An aspartate sits in a loop of tetraacyldisaccharide 4'-kinase from Piroplasmida, its negative charge close to a largely greasy stretch of surface. This site was the target for a 117-residue nanobody. Every structure and binding effect described here was computed, and none was measured.

Target sequence: MSNVGVNFGRFIRIRSLSDPSIQLLHFKRTLGFLRAAKSGGAHMLVLGTKHQKSLNYQQLLSQKFDNPTKVTPEIITNAPLNYDVILCFDPIRYAKLLYNINLPCVAISKVEDFYHHRDIPDAFDYLLPLTEDFLDISI

Starting nanobody: QVQLVESGGGLVQPGGSLRLSCAASRSVIAIYDVGWYRQAPGKERESVASHTVDGGTDYADSVKGRFTISRDNAKNTVYLQMNSLKPEDTAVYYCTTFLLRAGRLSWGQGTQVTVSS

Residues are numbered sequentially along each chain, with no antibody numbering scheme. At the start, the binder's CDR3 lay against that aspartate, D125, and the nearby target loop around P104, while CDR1 reached the target's F33, A37 and D84. Each round edited the best design so far, called the parent sequence.

## Round 1: R101P

The binder's R101, in CDR3, formed a salt bridge with the target's D125, packed against A123, F124 and D125, and hydrogen-bonded to the target backbone at Y99, I101, L103 and A123. R101P was predicted to be very harmful to binding, and no reliable pose emerged. Proline has neither arginine's reach nor its hydrogen-bond donors, and it may also have bent the loop unfavorably.

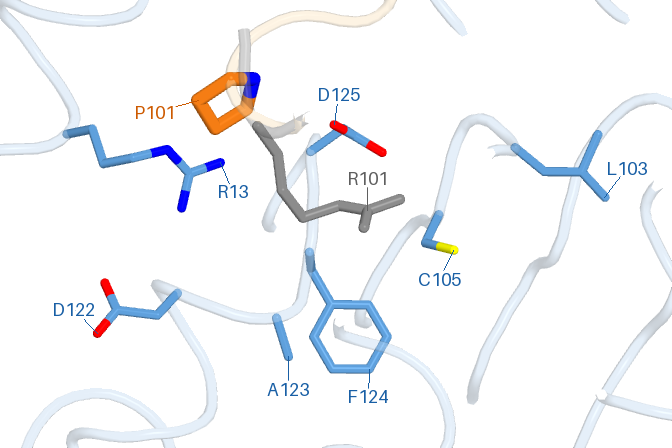
R101P laid onto the parent's pose near target A123, F124 and D125, with the old side chain gray, the new one orange and target residues blue. Only one of the repeated predictions is pictured each time, with dashes for its possible hydrogen bonds; a bond that most other predictions lack is treated as absent in the text.

## Round 2: L100R

Next door, L100 rested on the target's G9 and R10. With L100R, the modelled interface was about as good as the parent's. The pose moved and the arginine ended up near the target's R29, a like charge. Binder Q1 gained a hydrogen bond to target N102, perhaps offsetting that, but the edit was not kept.

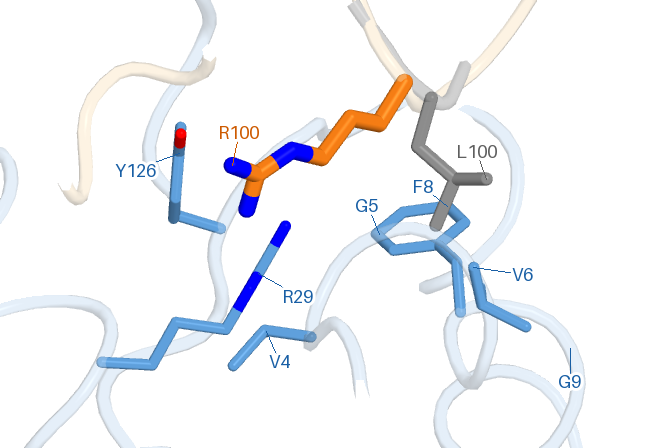
L100R with target G9, R29 and Y126.

## Round 3: L99F

CDR3's L99 nestled against the target's L103, P104 and D125. The L99F variant showed a loss in predicted affinity and could not be placed with confidence. Phenylalanine is also hydrophobic, so its larger, rigid ring was the likely problem.

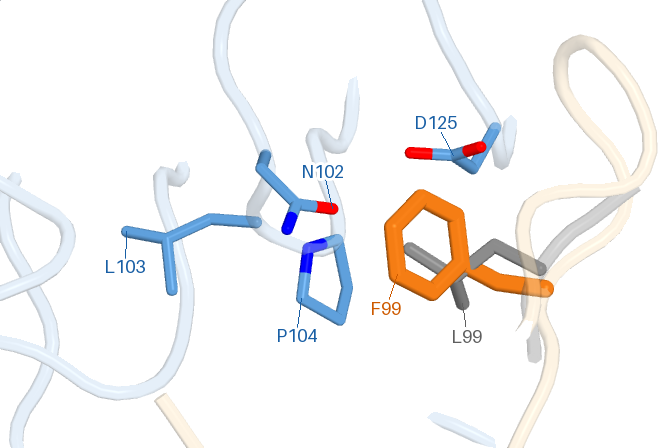
L99F beside target L103, P104 and D125.

## Round 4: I31L

In CDR1, I31 touched F33 and A37 on a target helix. I31L was predicted to benefit binding and became the parent sequence. Leucine kept both contacts and added A36, while binder D54 picked up target F8. Branching one carbon farther from the backbone probably suited this nonpolar helix face better.

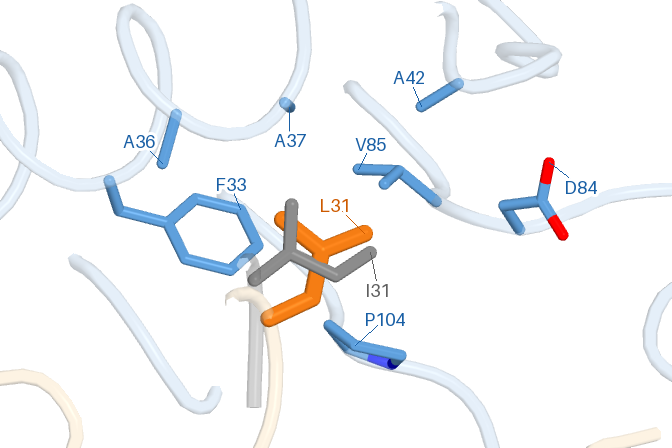
I31L against target F33, A36 and A37.

## Round 5: R101Y

R101Y replaced the arginine that paired with target D125 and bonded to the surrounding backbone. The computed interface was far worse than the parent's, with no dependable pose. A stiff aromatic ring may be unable to follow the path of a flexible side chain.

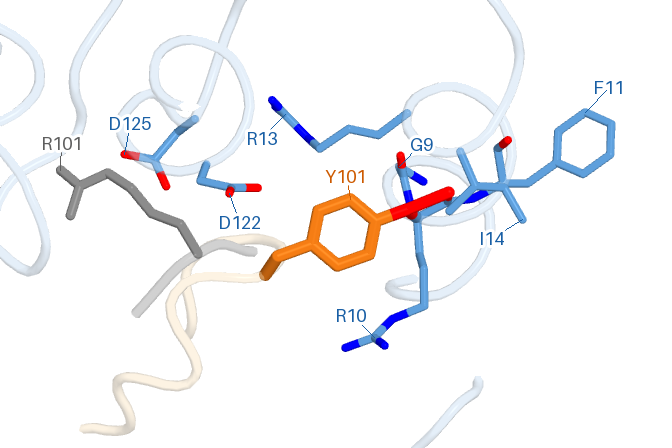
R101Y with target R10, R13, D122 and D125.

## Round 6: L31A

L31A trimmed the leucine covering the target's F33, A36 and A37. Predicted affinity fell sharply. Alanine reached only F33, and the binder shifted, losing its salt bridges from R26 to target D84 and from D54 to target R29. A methyl group was apparently too small to hold CDR1 on the helix.

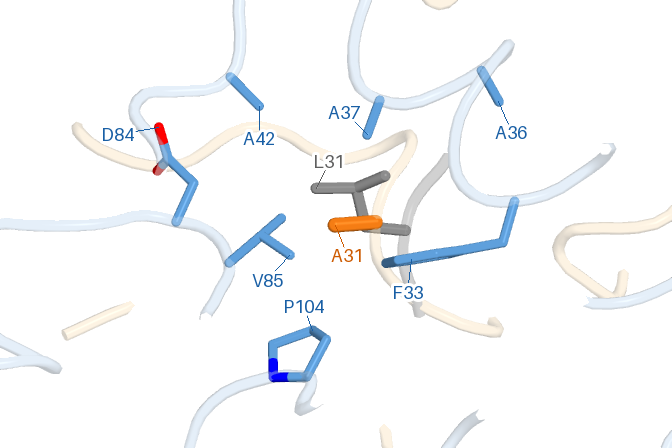
L31A facing target F33, A36 and A37.

## Round 7: R101L

R101L put a medium-sized hydrocarbon in place of the arginine bound to target D125 and its neighbors. For predicted binding, the edit was inconsequential, and it was not carried forward. In a shifted pose, leucine still packed against the target's A123, F124 and D125, without the salt bridge or hydrogen bonds. This suggests that well-fitted packing could stand in for the charge.

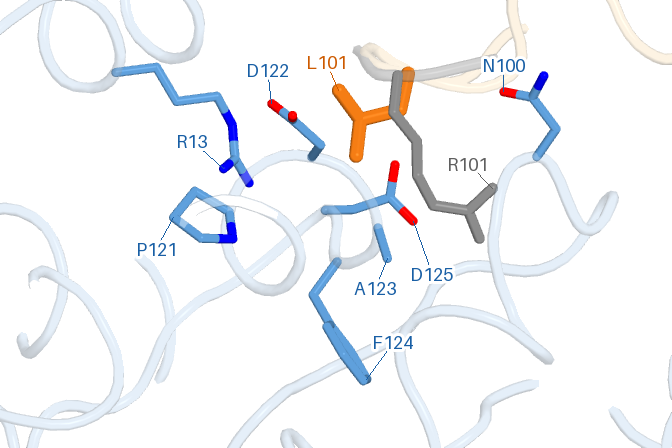
R101L alongside target A123, F124 and D125.

## Round 8: V53W

CDR2's V53 leaned on the target's Y126. V53W gave a modelled interface far poorer than the parent's. Tryptophan lay against the target's G32, F33 and A36 instead, and the pose changed, costing binder D54 its salt bridge to R29 and binder L100 its contact with R10. The bulky ring probably found room only by displacing the nanobody.

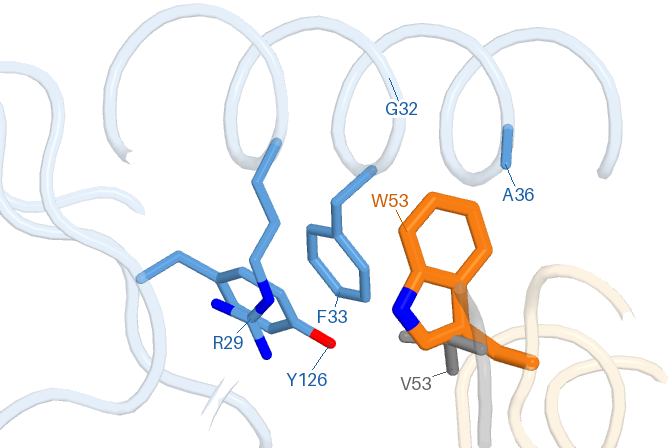
V53W among target G32, F33, A36 and Y126.

## Round 9: V28L+L100P

CDR1's V28 touched target D84, and CDR3's L100 touched target R10. V28L+L100P brought a gain in predicted affinity and became the parent sequence. L28 spanned the target's A42 and D84, while P100 settled on D125 and Y126. As the pose adjusted, binder S50 gained a hydrogen bond to the backbone of target G5, though the R26 and D54 salt bridges disappeared. Longer reach at 28 or a stiffer CDR3 may have helped, but neither edit was tried alone.

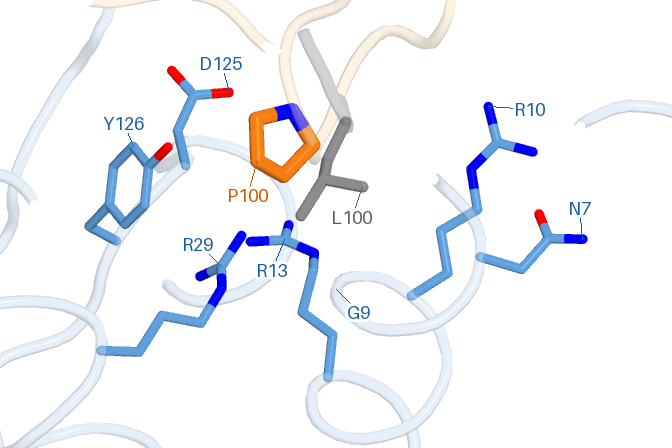
L100P with target R10, D125 and Y126.

## Round 10: S50G+V53Q

In CDR2, S50 now hydrogen-bonded to the target backbone at V4 and G5, and V53 rested on F33. S50G+V53Q made little difference to predicted binding, so the parent stayed. Glutamine kept the F33 contact, but glycine only grazed V4, and binder D58 let go of G5. Those hydrogen bonds seem to have been dispensable, unless glutamine compensated.

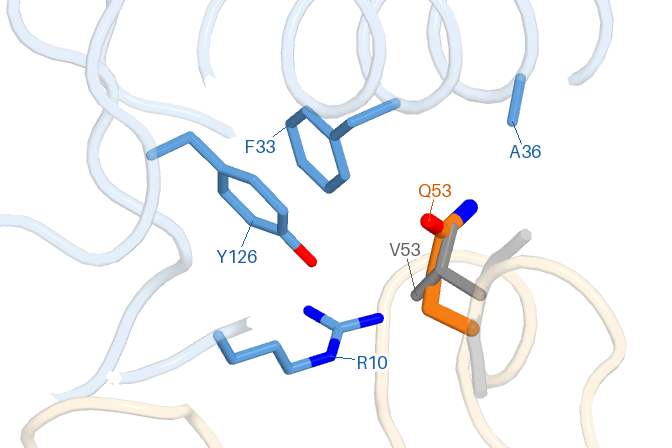
V53Q near target F33, A36 and Y126.

## Round 11: D58H

The binder's D58 packed against target V4 and G5 and hydrogen-bonded to the G5 backbone. The computed interface for D58H roughly matched the parent's, and the edit was dropped. Histidine hardly reached G5, and binder S47 lost its packing on V4, again suggesting that the target's N-terminal loop contributed little.

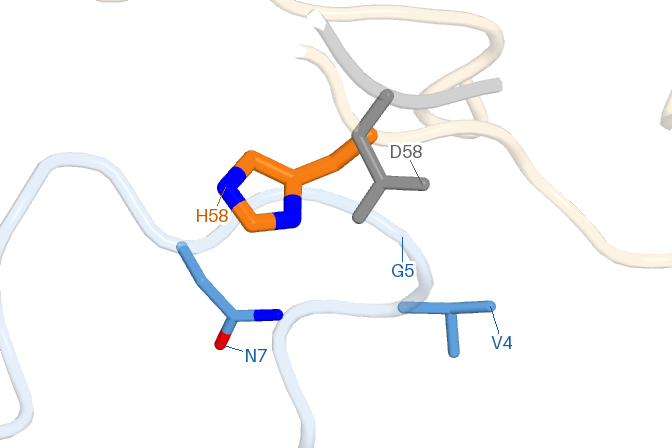
D58H next to target V4, G5 and N7.

## Round 12: L28Y+L99I

The binder's L28 sat on target A42 and D84, and L99 on L103, P104 and D125. L28Y+L99I caused a large loss in predicted affinity. Tyrosine kept its position's contacts and added a hydrogen bond to the backbone of target G40. Isoleucine, however, held only P104, and binder P100 left Y126. Looser CDR3 packing is a plausible cause, though the tyrosine cannot be cleared.

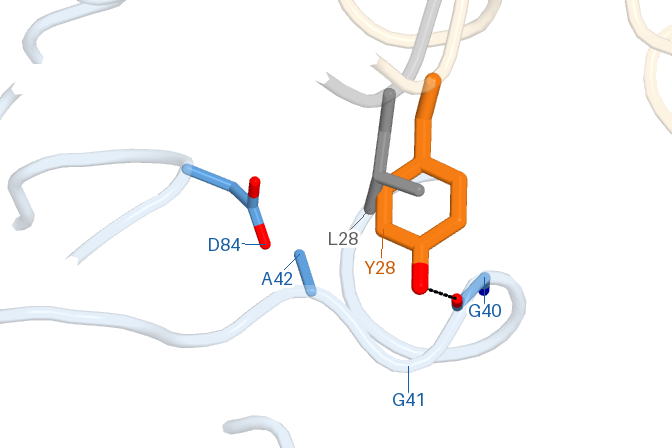
L28Y with target G40, A42 and D84.

## Round 13: R101F

In this parent, R101 bridged to target D125, packed along A123 to D125, and bonded to the target backbone at L98, I101, L103, A123 and D125. R101F was predicted to harm binding severely. The pose shifted, and the ring lay against the target's G9, R13 and D125, away from A123 and F124. Since leucine had been tolerated earlier, shape likely mattered more than lost charge.

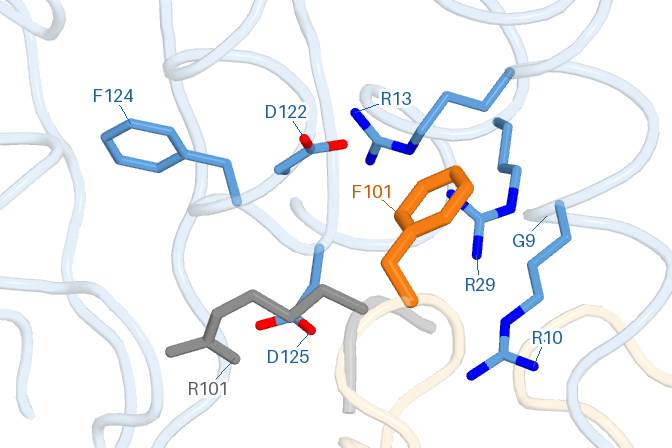
R101F among target G9, R13 and D125.

## Round 14: F98K

CDR3's F98 only brushed the target's N3 and V6. With F98K, the modelled interface was worse than the parent's. Lysine found no lasting partner, and binder S47, S50 and V53 each lost a target contact. The ring's own slight contacts do not explain this, but it may have supported the nanobody's binding surface from within.

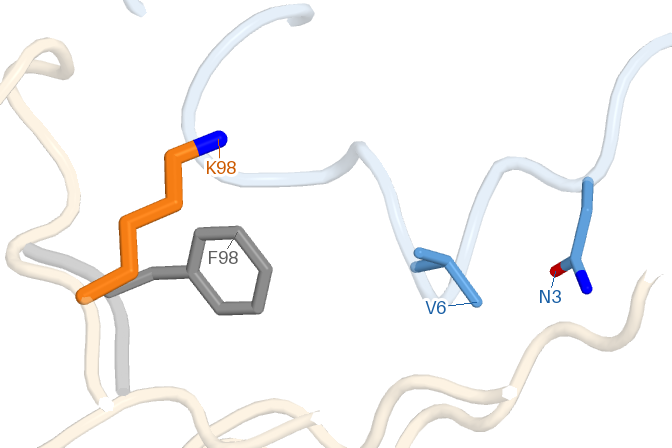
F98K near target N3 and V6.

## Round 15: D33A+L99H

The binder's D33, in CDR1, skimmed target V6 and Y126, while L99 lay on L103, P104 and D125. Predicted affinity dropped steeply for D33A+L99H. Alanine made no stable contact, and histidine gained a hydrogen bond to the backbone of target L103 but lost D125 as the pose moved. A polar ring may fit poorly at 99, although either edit could be responsible.

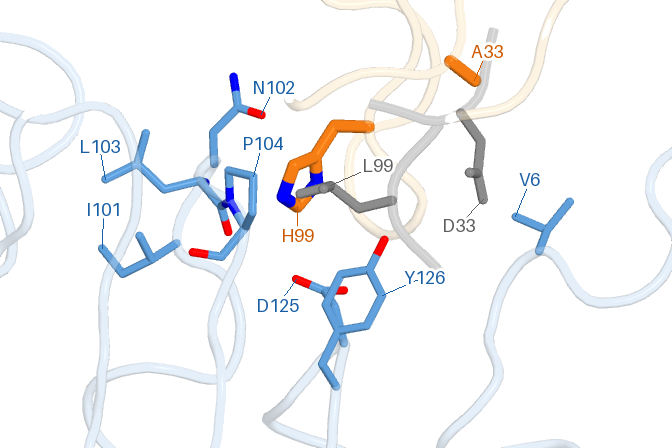
L99H and D33A with target V6, L103, P104 and D125.

## Round 16: R101E

R101E reversed the charge of the residue paired with target D125. The edit was predicted to be very damaging to binding, and no trustworthy pose was found. Glutamate would probably be repelled by D125, and it cannot donate hydrogen bonds to the nearby backbone carbonyls.

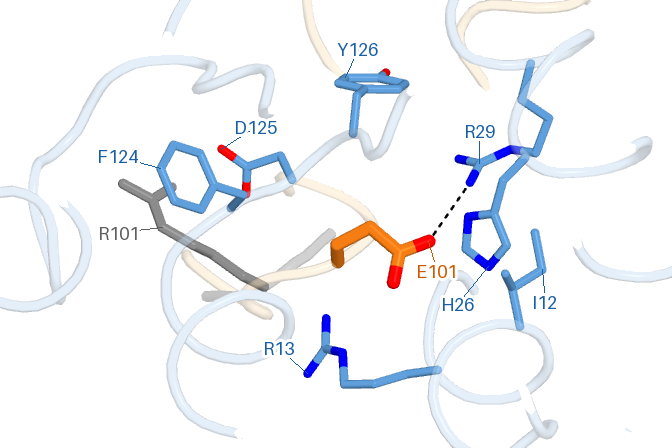
R101E with target R13, F124 and D125.

## Round 17: L31I+L99I

The binder's L31 touched target F33, A37 and D84, and L99 touched L103, P104 and D125. L31I+L99I gave a poorer computed interface than the parent's. I31 kept those contacts and added target V85, but I99 lost L103. Isoleucine's branching near the backbone may suit neither spot. It had trailed leucine at 31 before, so the loss cannot be assigned to 99 alone.

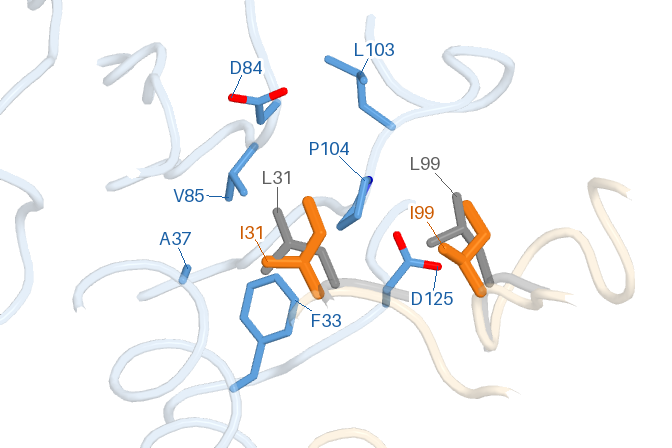
L31I and L99I with target F33, A37, L103 and P104.

## What this target wants

The best design came from round 9 and carried V28L+I31L+L100P. Its predicted binding was far better than the starting nanobody's, with moderate confidence in the modelled interface.

Final nanobody: QVQLVESGGGLVQPGGSLRLSCAASRSLIALYDVGWYRQAPGKERESVASHTVDGGTDYADSVKGRFTISRDNAKNTVYLQMNSLKPEDTAVYYCTTFLPRAGRLSWGQGTQVTVSS

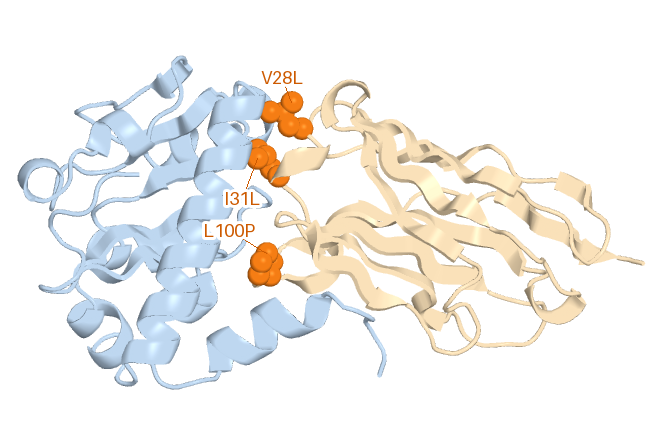
The final complex, with the target pale blue, the binder pale orange and the side chains that differ from the start as orange spheres.

The predictions favor a binder that packs closely at two places. On the target helix bearing F33 and A37, binder position 31 did best with leucine, ahead of isoleucine and far ahead of alanine. Around the target's P104 and D125, they favor leucine at binder position 99, where every variant with a replacement fared worse, and arginine at 101, where leucine alone kept pace. Leucine at 28, against target A42 and D84, and proline at 100, against D125 and Y126, were favored as a pair.

Phenylalanine at binder position 98 appears worth keeping despite its slight contact, while the hydrogen bonds from 50 and 58 to the target's N-terminal loop seem optional. The models argue against aromatic rings, proline or glutamate at 101, phenylalanine at 99, tryptophan at 53 and lysine at 98. Throughout, they tended to reward aliphatic side chains of the right size and shape over added bulk or an extra hydrogen bond.